Student: The target is a hemerythrin family protein from an Alphaproteobacteria bacterium: MFGLSKLFAAPEPPAKASDDFMPWLDSYKLGIRAIDADHRTLFDLVNSFERSVRMKESTAQVAVTLDALESYVAEHFAREEKYLEVAKYPATEAHKVLHRDLEQDIKDYRQDYLDMPEDFDTDEFLRFLSDWLKDHIQSEDLAYVPFVKGAKES

The starting binder is a nanobody: QVQLVESGGGLVQAGGSLTLSCVASGRTDGIYFMGWFRQAPGKEREFVAAISLSRGRTNYADSVKGRFTISRDDAKNTVYLQMNSLKPEETAVYYCAADKRTYFRSGYYEWEYWGQGTQVTVSS

Folding the sequences together gives this model.
């Protein structure tokens, strides 16, 4: 029975799939447990969207993955910004600007998908978002690490 | 290396309109965004509008949304800023900018290439 038994099975970790669009790597870890977990989840959500499109799932199913991605981005940024505020990171406001810019872009891409899914440029979206996440984690986020760890984060 | 040349600045009455142009030349094959920033005397350079050179996605500062329109002509390597309903406080030097990132950044310090600027003066 195709759907029912899979809905209730404990998830076996799939093969450590180097076939993910954005494989998570140890080099992305900042060493802040809650933040690293959020970043890992963002990679997983991008991979879920890519997989949904590649597997030719319905418009509604693909939209669910975009909604999940948009929502989690906002939640993660709120948590991350709180860490920066508590740590009194000097570039907190500049960092927030970067977050608002991304949030707006994701909102616009999602709306484009909902309006005209057959015209949506999946490769452009994936390149945009993967470039942003990798660059941001390995540059702007890396810059705040000494301040957040110095503020007795654990 | 990329050169950006603005034109179309000048004097206009409040409520009036102007169109700015920016022509890009040189090694433009890595440029993903072009846009406009402005700097009033004594103020920091601030974002106005941007357009992606892939699919034409646009970003606008809240203060100009609905009044300014950015557009492009790929055949001419040119980006335009149509400015309508201009206000005296929009008097500034307007700069064309370009960037290689595949994602938008509103901070002027994030953008790599810059024109020399064109003066826009909105008289009351």
């Amino acid at each position: 029975m195709f759907g029912l038994s899979k809905l209730f099975a404990a998830p076996e970790p799939p093969a450590k799939a180097s076939d993910d669009f954005m494989p998570w790597l140890d080099s992305y870890k900042l060493g802040i447990r809650a933040i690293d977990a959020d970043h890992r989840t963002l990679f997983d959500l991008v991979n879920s969207f890519e997989r949904s499109v590649r597997m030719k799932e319905s418009t509604a199913q693909v939209a669910v993955t975009l909604d999940a991605l948009e929502s989690y981005v906002a939640e993660h940024f709120a948590r991350e910004e709180k860490y920066l505020e508590v740590a009194k990171y000097p570039a907190t406001e500049a960092h927030k600007v970067l977050h608002r810019d991304l949030e707006q872009d994701i909102k616009d891409y999602r709306q484009d998908y909902l309006d005209m899914p057959e015209d949506f440029d999946t490769d452009e979206f994936l390149r945009f978002l993967s470039d942003w996440l990798k660059d941001h984690i390995q540059s702007e986020d890396l810059a705040y690490v000494p301040f957040v760890k110095g503020a007795k984060e654990s | 290396q990329v050169q950006l040349v603005e034109s179309g600045g000048g004097l206009v009455q409040a409520g009036g309109s102007l169109t700015l142009s920016c022509v890009a030349s040189g090694r433009t094959d890595g440029i993903y965004f072009m846009g406009w920033f402005r700097q009033a005397p004594g103020k920091e350079r601030e974002f106005v509008a941007a357009i992606s050179l892939s699919r034409g996605r646009t970003n606008y500062a809240d203060s100009v949304k609905g009044r300014f329109t950015i557009s492009r002509d790929d055949a001419k390597n040119t980006v335009y800023l149509q400015m309508n309903s201009l206000k005296p406080e929009e008097t500034a030097v307007y700069y064309c900018a370009a960037d290689k990132r595949t994602y938008f950044r509103s901070g002027y310090y994030e953008w790599e290439y810059w024109g020399q600027g064109t003066q826009v003066t909105v008289s009351s």

How does it sit?

Tutor: All the structures and binding outcomes here come from computation, not measurement. Numbering runs sequentially along each chain, without an antibody scheme.

The nanobody lies against an acidic, mostly helical surface. In CDR2, Ser54, Arg55, Arg57 and Asn59 meet target Glu124, Asp121, Asp112 and Asp105, respectively. CDR3 residues Thr102 to Ser106 cover a patch that includes target Leu98, Asp101, Phe128 and Trp132. This design is our first baseline.

Student: What does S54L do?

Tutor: It is predicted to be very harmful. Binder Ser54 hydrogen-bonds to target Glu124, and with leucine no reliable pose emerges. Replacing a small hydroxyl with a greasy branch probably leaves that carboxylate short of a partner.

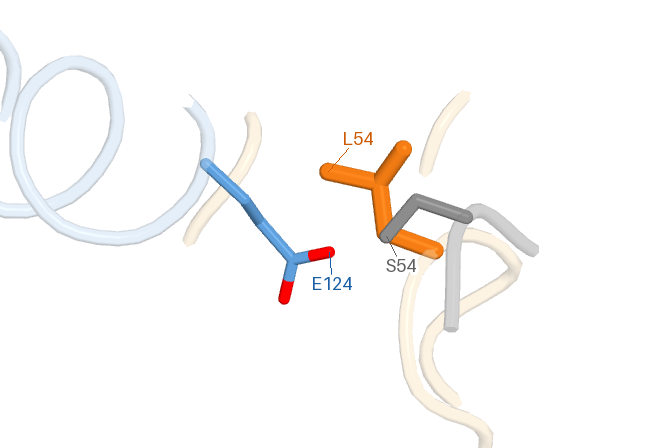
S54L beside target Glu124, with the old side chain gray, the new one orange and the target's residues blue. Dashes in these pictures mark polar contacts in a single prediction; the text follows the consensus of the predictions, so the two can differ.

Student: And R57E?

Tutor: Also very harmful in the prediction. Binder Arg57 rests against target Tyr109, hydrogen-bonds to it and forms a salt bridge with Asp112. The variant has no dependable placement, plausibly because the surrounding acids repel glutamate.

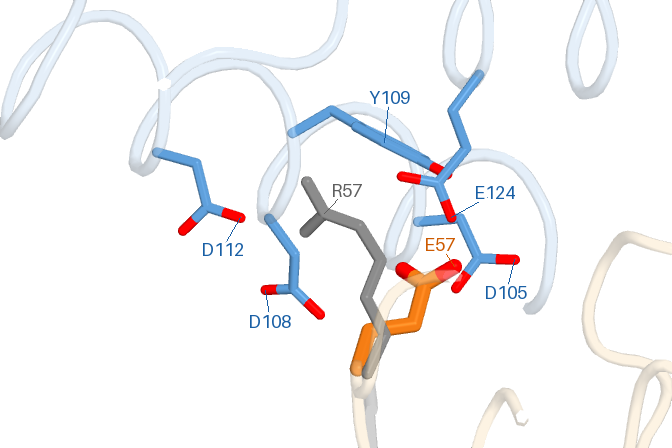
R57E overlaid on the earlier pose, near target Tyr109 and Asp112.

Student: What about S106H in CDR3?

Tutor: This mutation is predicted to be harmful, though less severely. Binder Ser106 hydrogen-bonds to target Asp101 through both backbone and side chain. Histidine leaves the pose uncertain and may be too bulky for that close arrangement.

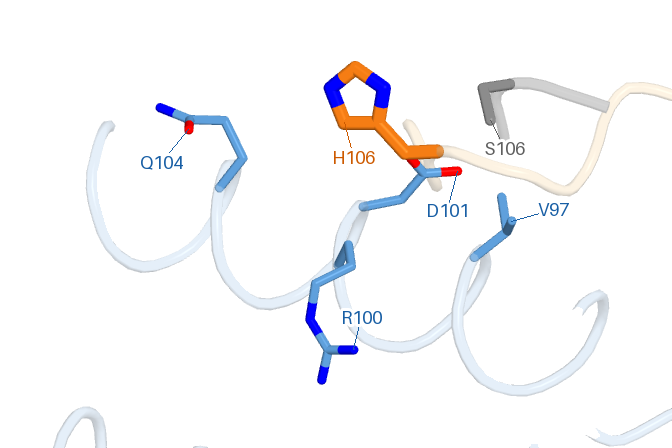
S106H overlaid on the earlier pose, near target Val97 and Asp101.

Student: How does R57W fare?

Tutor: It is expected to be very harmful. Tryptophan could in principle stack on target Tyr109, but it cannot replace the salt bridge to Asp112, and no convincing complex appears.

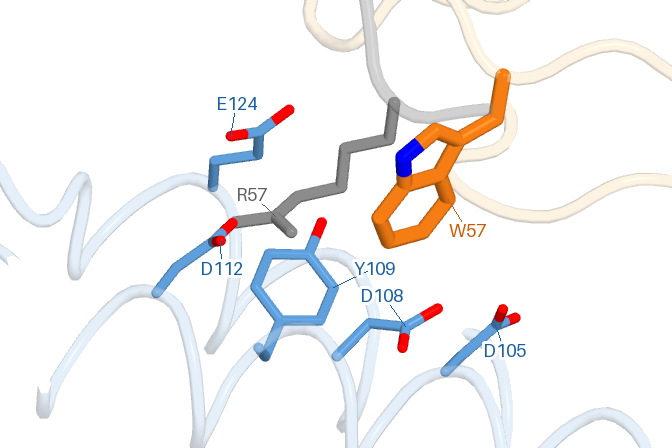
R57W near target Tyr109 and Asp112.

Student: And R57H+Y103K?

Tutor: Together they are predicted to be very harmful, with no settled pose. Binder Tyr103 nestles against target Phe128, Asp131, Trp132 and Asp135, hydrogen-bonding to the last. Lysine suits the acids but lacks the ring's broad surface. Binder Arg57 goes too, so the blame cannot be divided.

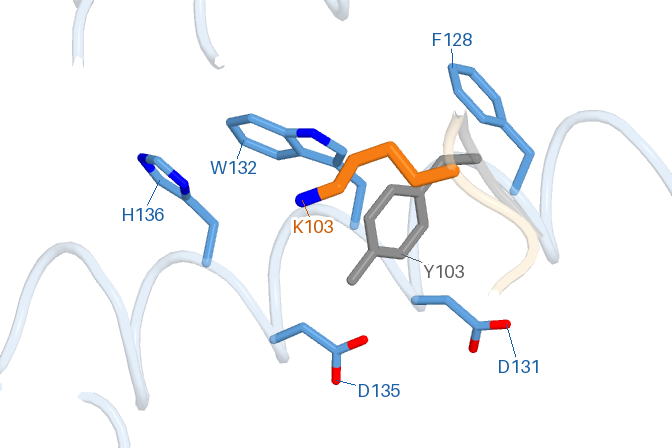
Y103K overlaid on the earlier pose, near target Phe128, Trp132 and Asp135.

Student: What happens with F104P?

Tutor: The prediction is strongly harmful. Binder Phe104 lies against target Asp101, while the variant cannot be placed reliably. Proline removes the aromatic ring and restricts the backbone, and either change could upset the loop.

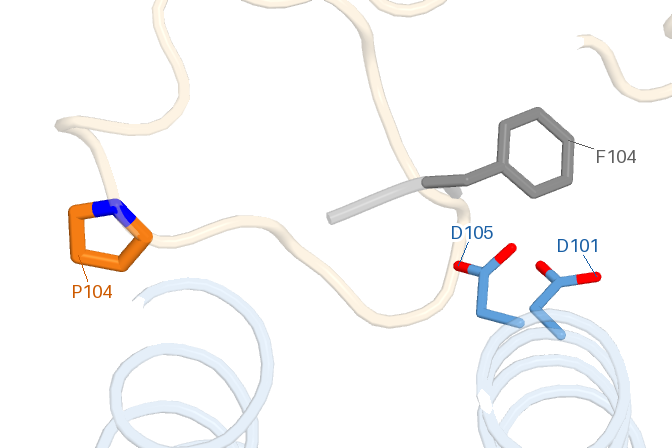
F104P overlaid on the earlier pose, near target Asp101 and Asp105.

Student: What about R57F+R105E?

Tutor: That pair is predicted to be very harmful, leaving the pose unresolved. Binder Arg105 leans on target Leu98 and pairs with Glu140. Removing two salt bridges while adding an acid probably suits this surface poorly, though neither mutation is isolated.

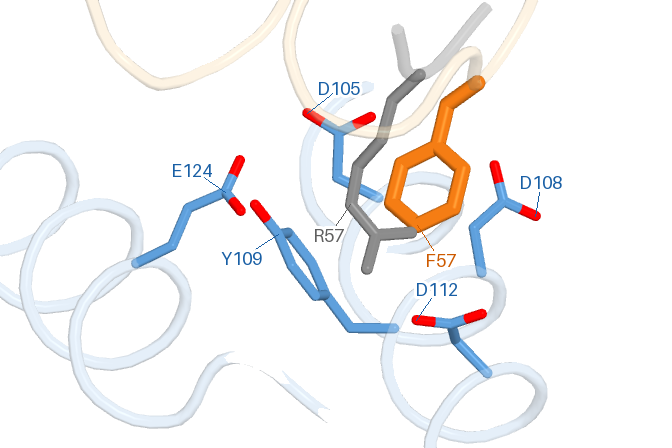
R57F near target Tyr109 and Asp112.

Student: And R55K?

Tutor: It is predicted to be harmless but no real gain, so the baseline stays. Like arginine, binder Lys55 lies against target Asp121 and Glu124, but it loses the salt bridge to Asp121 and a hydrogen bond to the Asp119 backbone. Those bonds seem dispensable when a long, positive side chain remains.

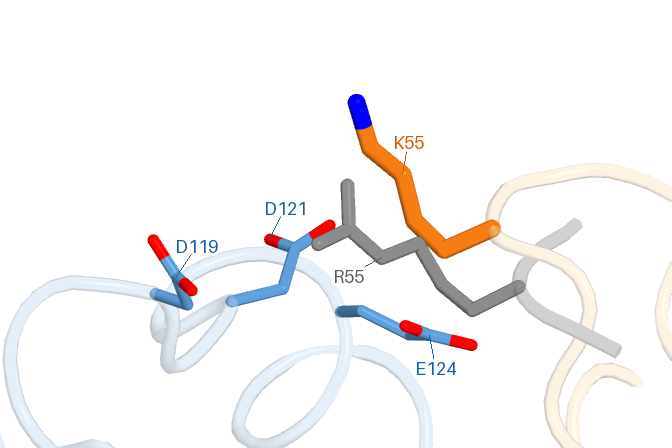
R55K near target Asp119, Asp121 and Glu124.

Student: What does R105N do?

Tutor: This mutation is predicted to be helpful and enters the baseline. Binder Asn105 gives up the salt bridge to target Glu140 and only grazes Leu98 and Asp101, while binder Glu110 now settles against target Leu98. That may compensate, but the contacts do not clearly explain the gain.

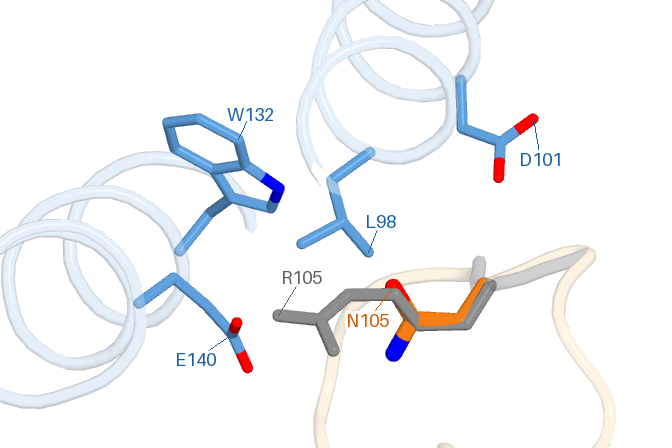
R105N near target Leu98, Asp101 and Glu140.

Student: From there, what about F104L+N105R?

Tutor: Very harmful, by the prediction, with no trustworthy pose. The variant amounts to the starting design with binder Leu104, which suggests that leucine cannot replace the flat ring against target Asp101.

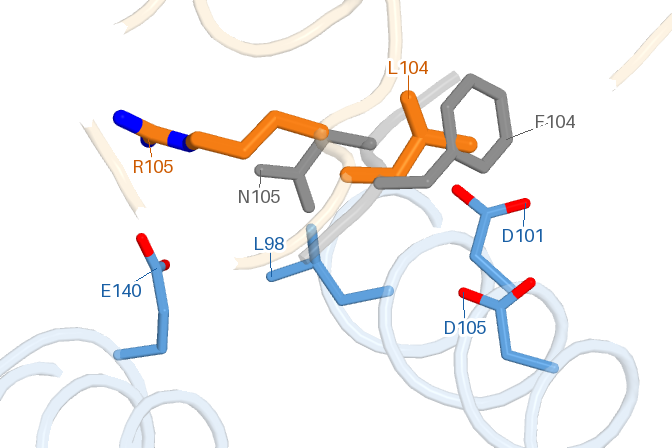
F104L+N105R overlaid on the earlier pose, near target Leu98, Asp101 and Glu140.

Student: And F104L+G107A?

Tutor: This too is predicted to be very harmful. Binder Gly107 only brushes target Asp101, where binder Phe104 rests. Changing both leaves no clear pose, and this variant cannot separate their effects.

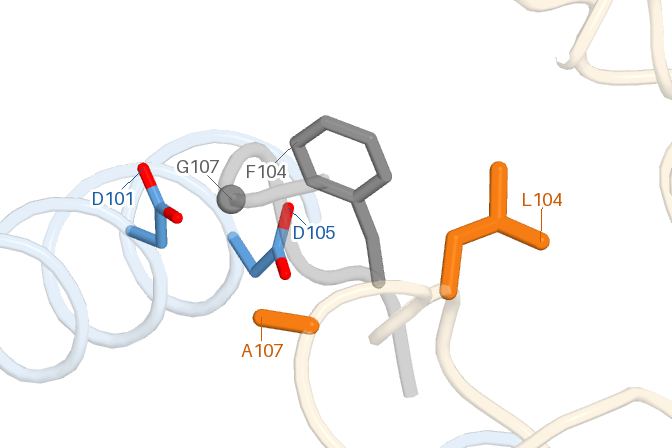
F104L+G107A near target Asp101 and Asp105.

Student: How about F104W?

Tutor: It is modelled as very harmful. Binder Trp104 still contacts target Asp101 and adds a backbone hydrogen bond to Asp105, but the nanobody shifts. Binder Arg55 leaves target Asp121 and Glu124 for Asp105 and Tyr109, and binder Tyr108 meets target Leu98. The larger ring apparently forces a poorer arrangement despite the new contacts.

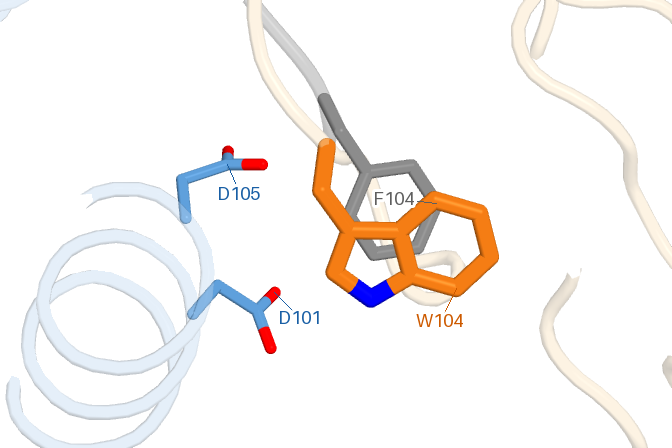
F104W near target Asp101 and Asp105.

Student: What does S52N+F104L give?

Tutor: A variant predicted to be very harmful, without a credible placement. Binder Ser52 lightly touches target Glu124, and asparagine might crowd that spot, but losing the binder's Phe104 ring could be explanation enough.

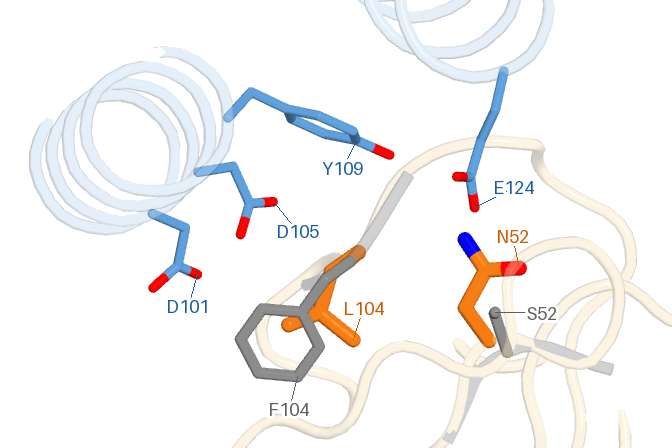
S52N+F104L overlaid on the earlier pose, near target Asp101 and Glu124.

Student: And R55G+S106Q?

Tutor: The combination is expected to be very harmful, and its pose is uncertain. Glycine removes the side chain lying against target Asp121 and Glu124, while glutamine is probably too long to copy serine's bonding to target Asp101. Either could matter.

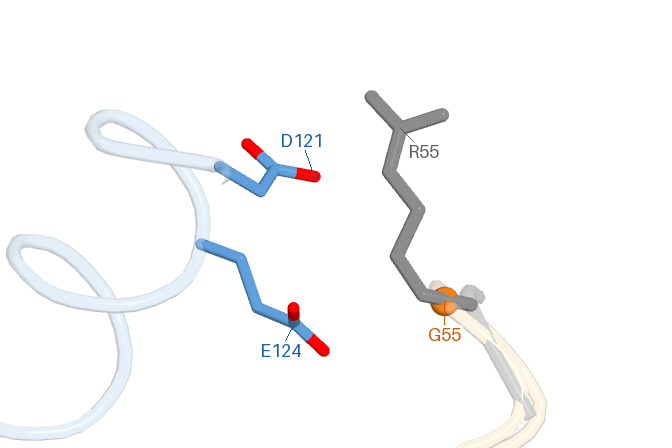
R55G overlaid on the earlier pose, near target Asp121 and Glu124.

Student: What about G107A alone?

Tutor: On this baseline it is predicted to be very harmful. Glycine's faint contact with target Asp101 does not explain why alanine yields no reliable pose. Perhaps this version of the loop needs glycine's flexibility.

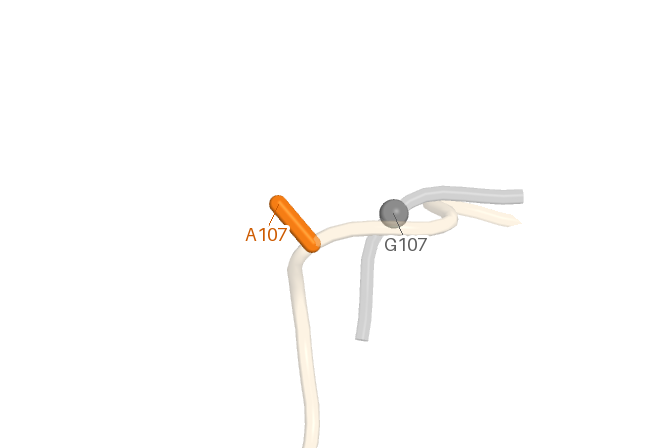
G107A, with no target residue close enough to be drawn.

Student: And N105R+G107A?

Tutor: The pair is predicted to be helpful and becomes the baseline. Binder Arg105 regains target Leu98 and the salt bridge to Glu140, while Ala107 merely skims target Asp101. Elsewhere, binder Tyr32 gains a hydrogen bond to target Glu124, and binder Glu110 leaves target Leu98.

The two positions appear coupled: asparagine is favored at 105 with Gly107, but arginine with Ala107. Alanine may steady a loop shape that suits arginine.

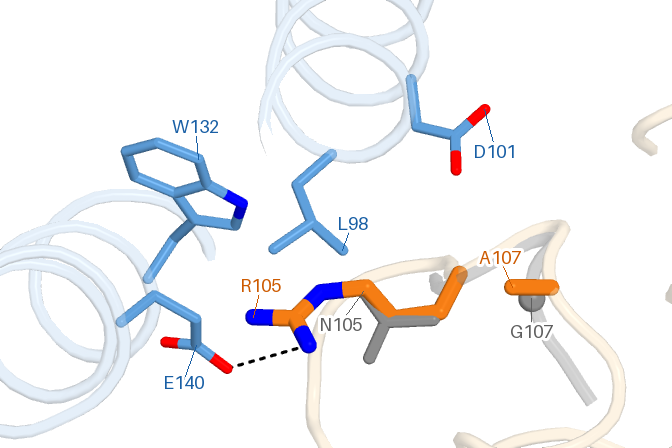
N105R+G107A near target Leu98, Asp101 and Glu140.

Student: What about G30S+A107R?

Tutor: That is predicted to be very harmful. Binder position 30, in CDR1, makes no lasting target contact with either residue. Binder Arg107 reaches target Ala94, Val97 and Leu98 and hydrogen-bonds to the Ala94 backbone. These added contacts do not explain the loss, and neither mutation can be singled out.

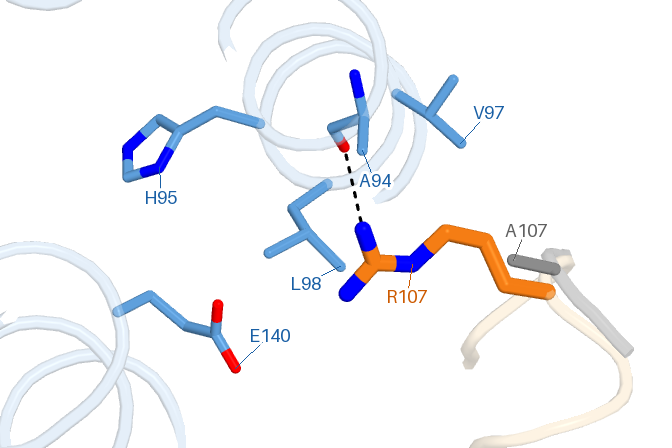
A107R near target Ala94, Val97 and Leu98.

Student: Which design is best overall?

Tutor: The baseline reached with N105R+G107A: QVQLVESGGGLVQAGGSLTLSCVASGRTDGIYFMGWFRQAPGKEREFVAAISLSRGRTNYADSVKGRFTISRDDAKNTVYLQMNSLKPEETAVYYCAADKRTYFRSAYYEWEYWGQGTQVTVSS

Since Arg105 is restored, it differs from the start only by G107A. Even so, it is predicted to be far better, with a confidently modelled interface.

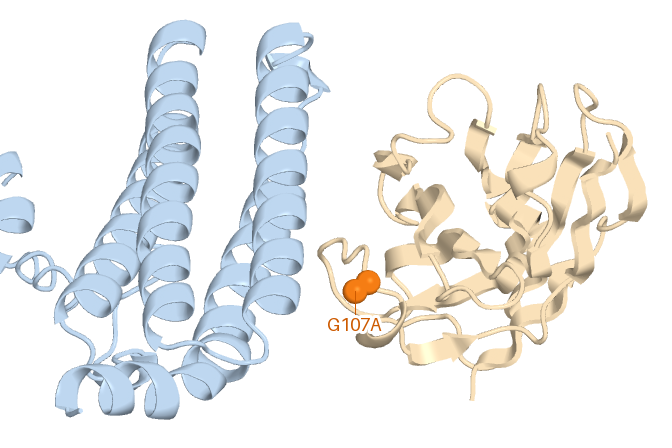
The final complex, with the target pale blue, the binder pale orange and the G107A side chain as orange spheres.

Student: So what does this target want from a binder?

Tutor: The predictions favor positive charges and hydrogen-bond donors facing its acids. On the binder, that means arginine at 57 for target Asp112, arginine or lysine at 55, and small serines at 54 and 106 for target Glu124 and Asp101. Binder Tyr32, Asn59 and Thr102 add hydrogen bonds, though no variant tests them.

They also favor keeping the binder's aromatic pair: Phe104 against target Asp101 and, on less direct evidence, Tyr103 against target Phe128 and Trp132. Binder positions 105 and 107 are best chosen together, with arginine plus alanine preferred.

They disfavor an acid or aromatic ring at 57, bulk at 54 or 106, proline, leucine or tryptophan at 104, and Ala107 alongside Asn105. Extra contacts alone do not promise better predicted binding.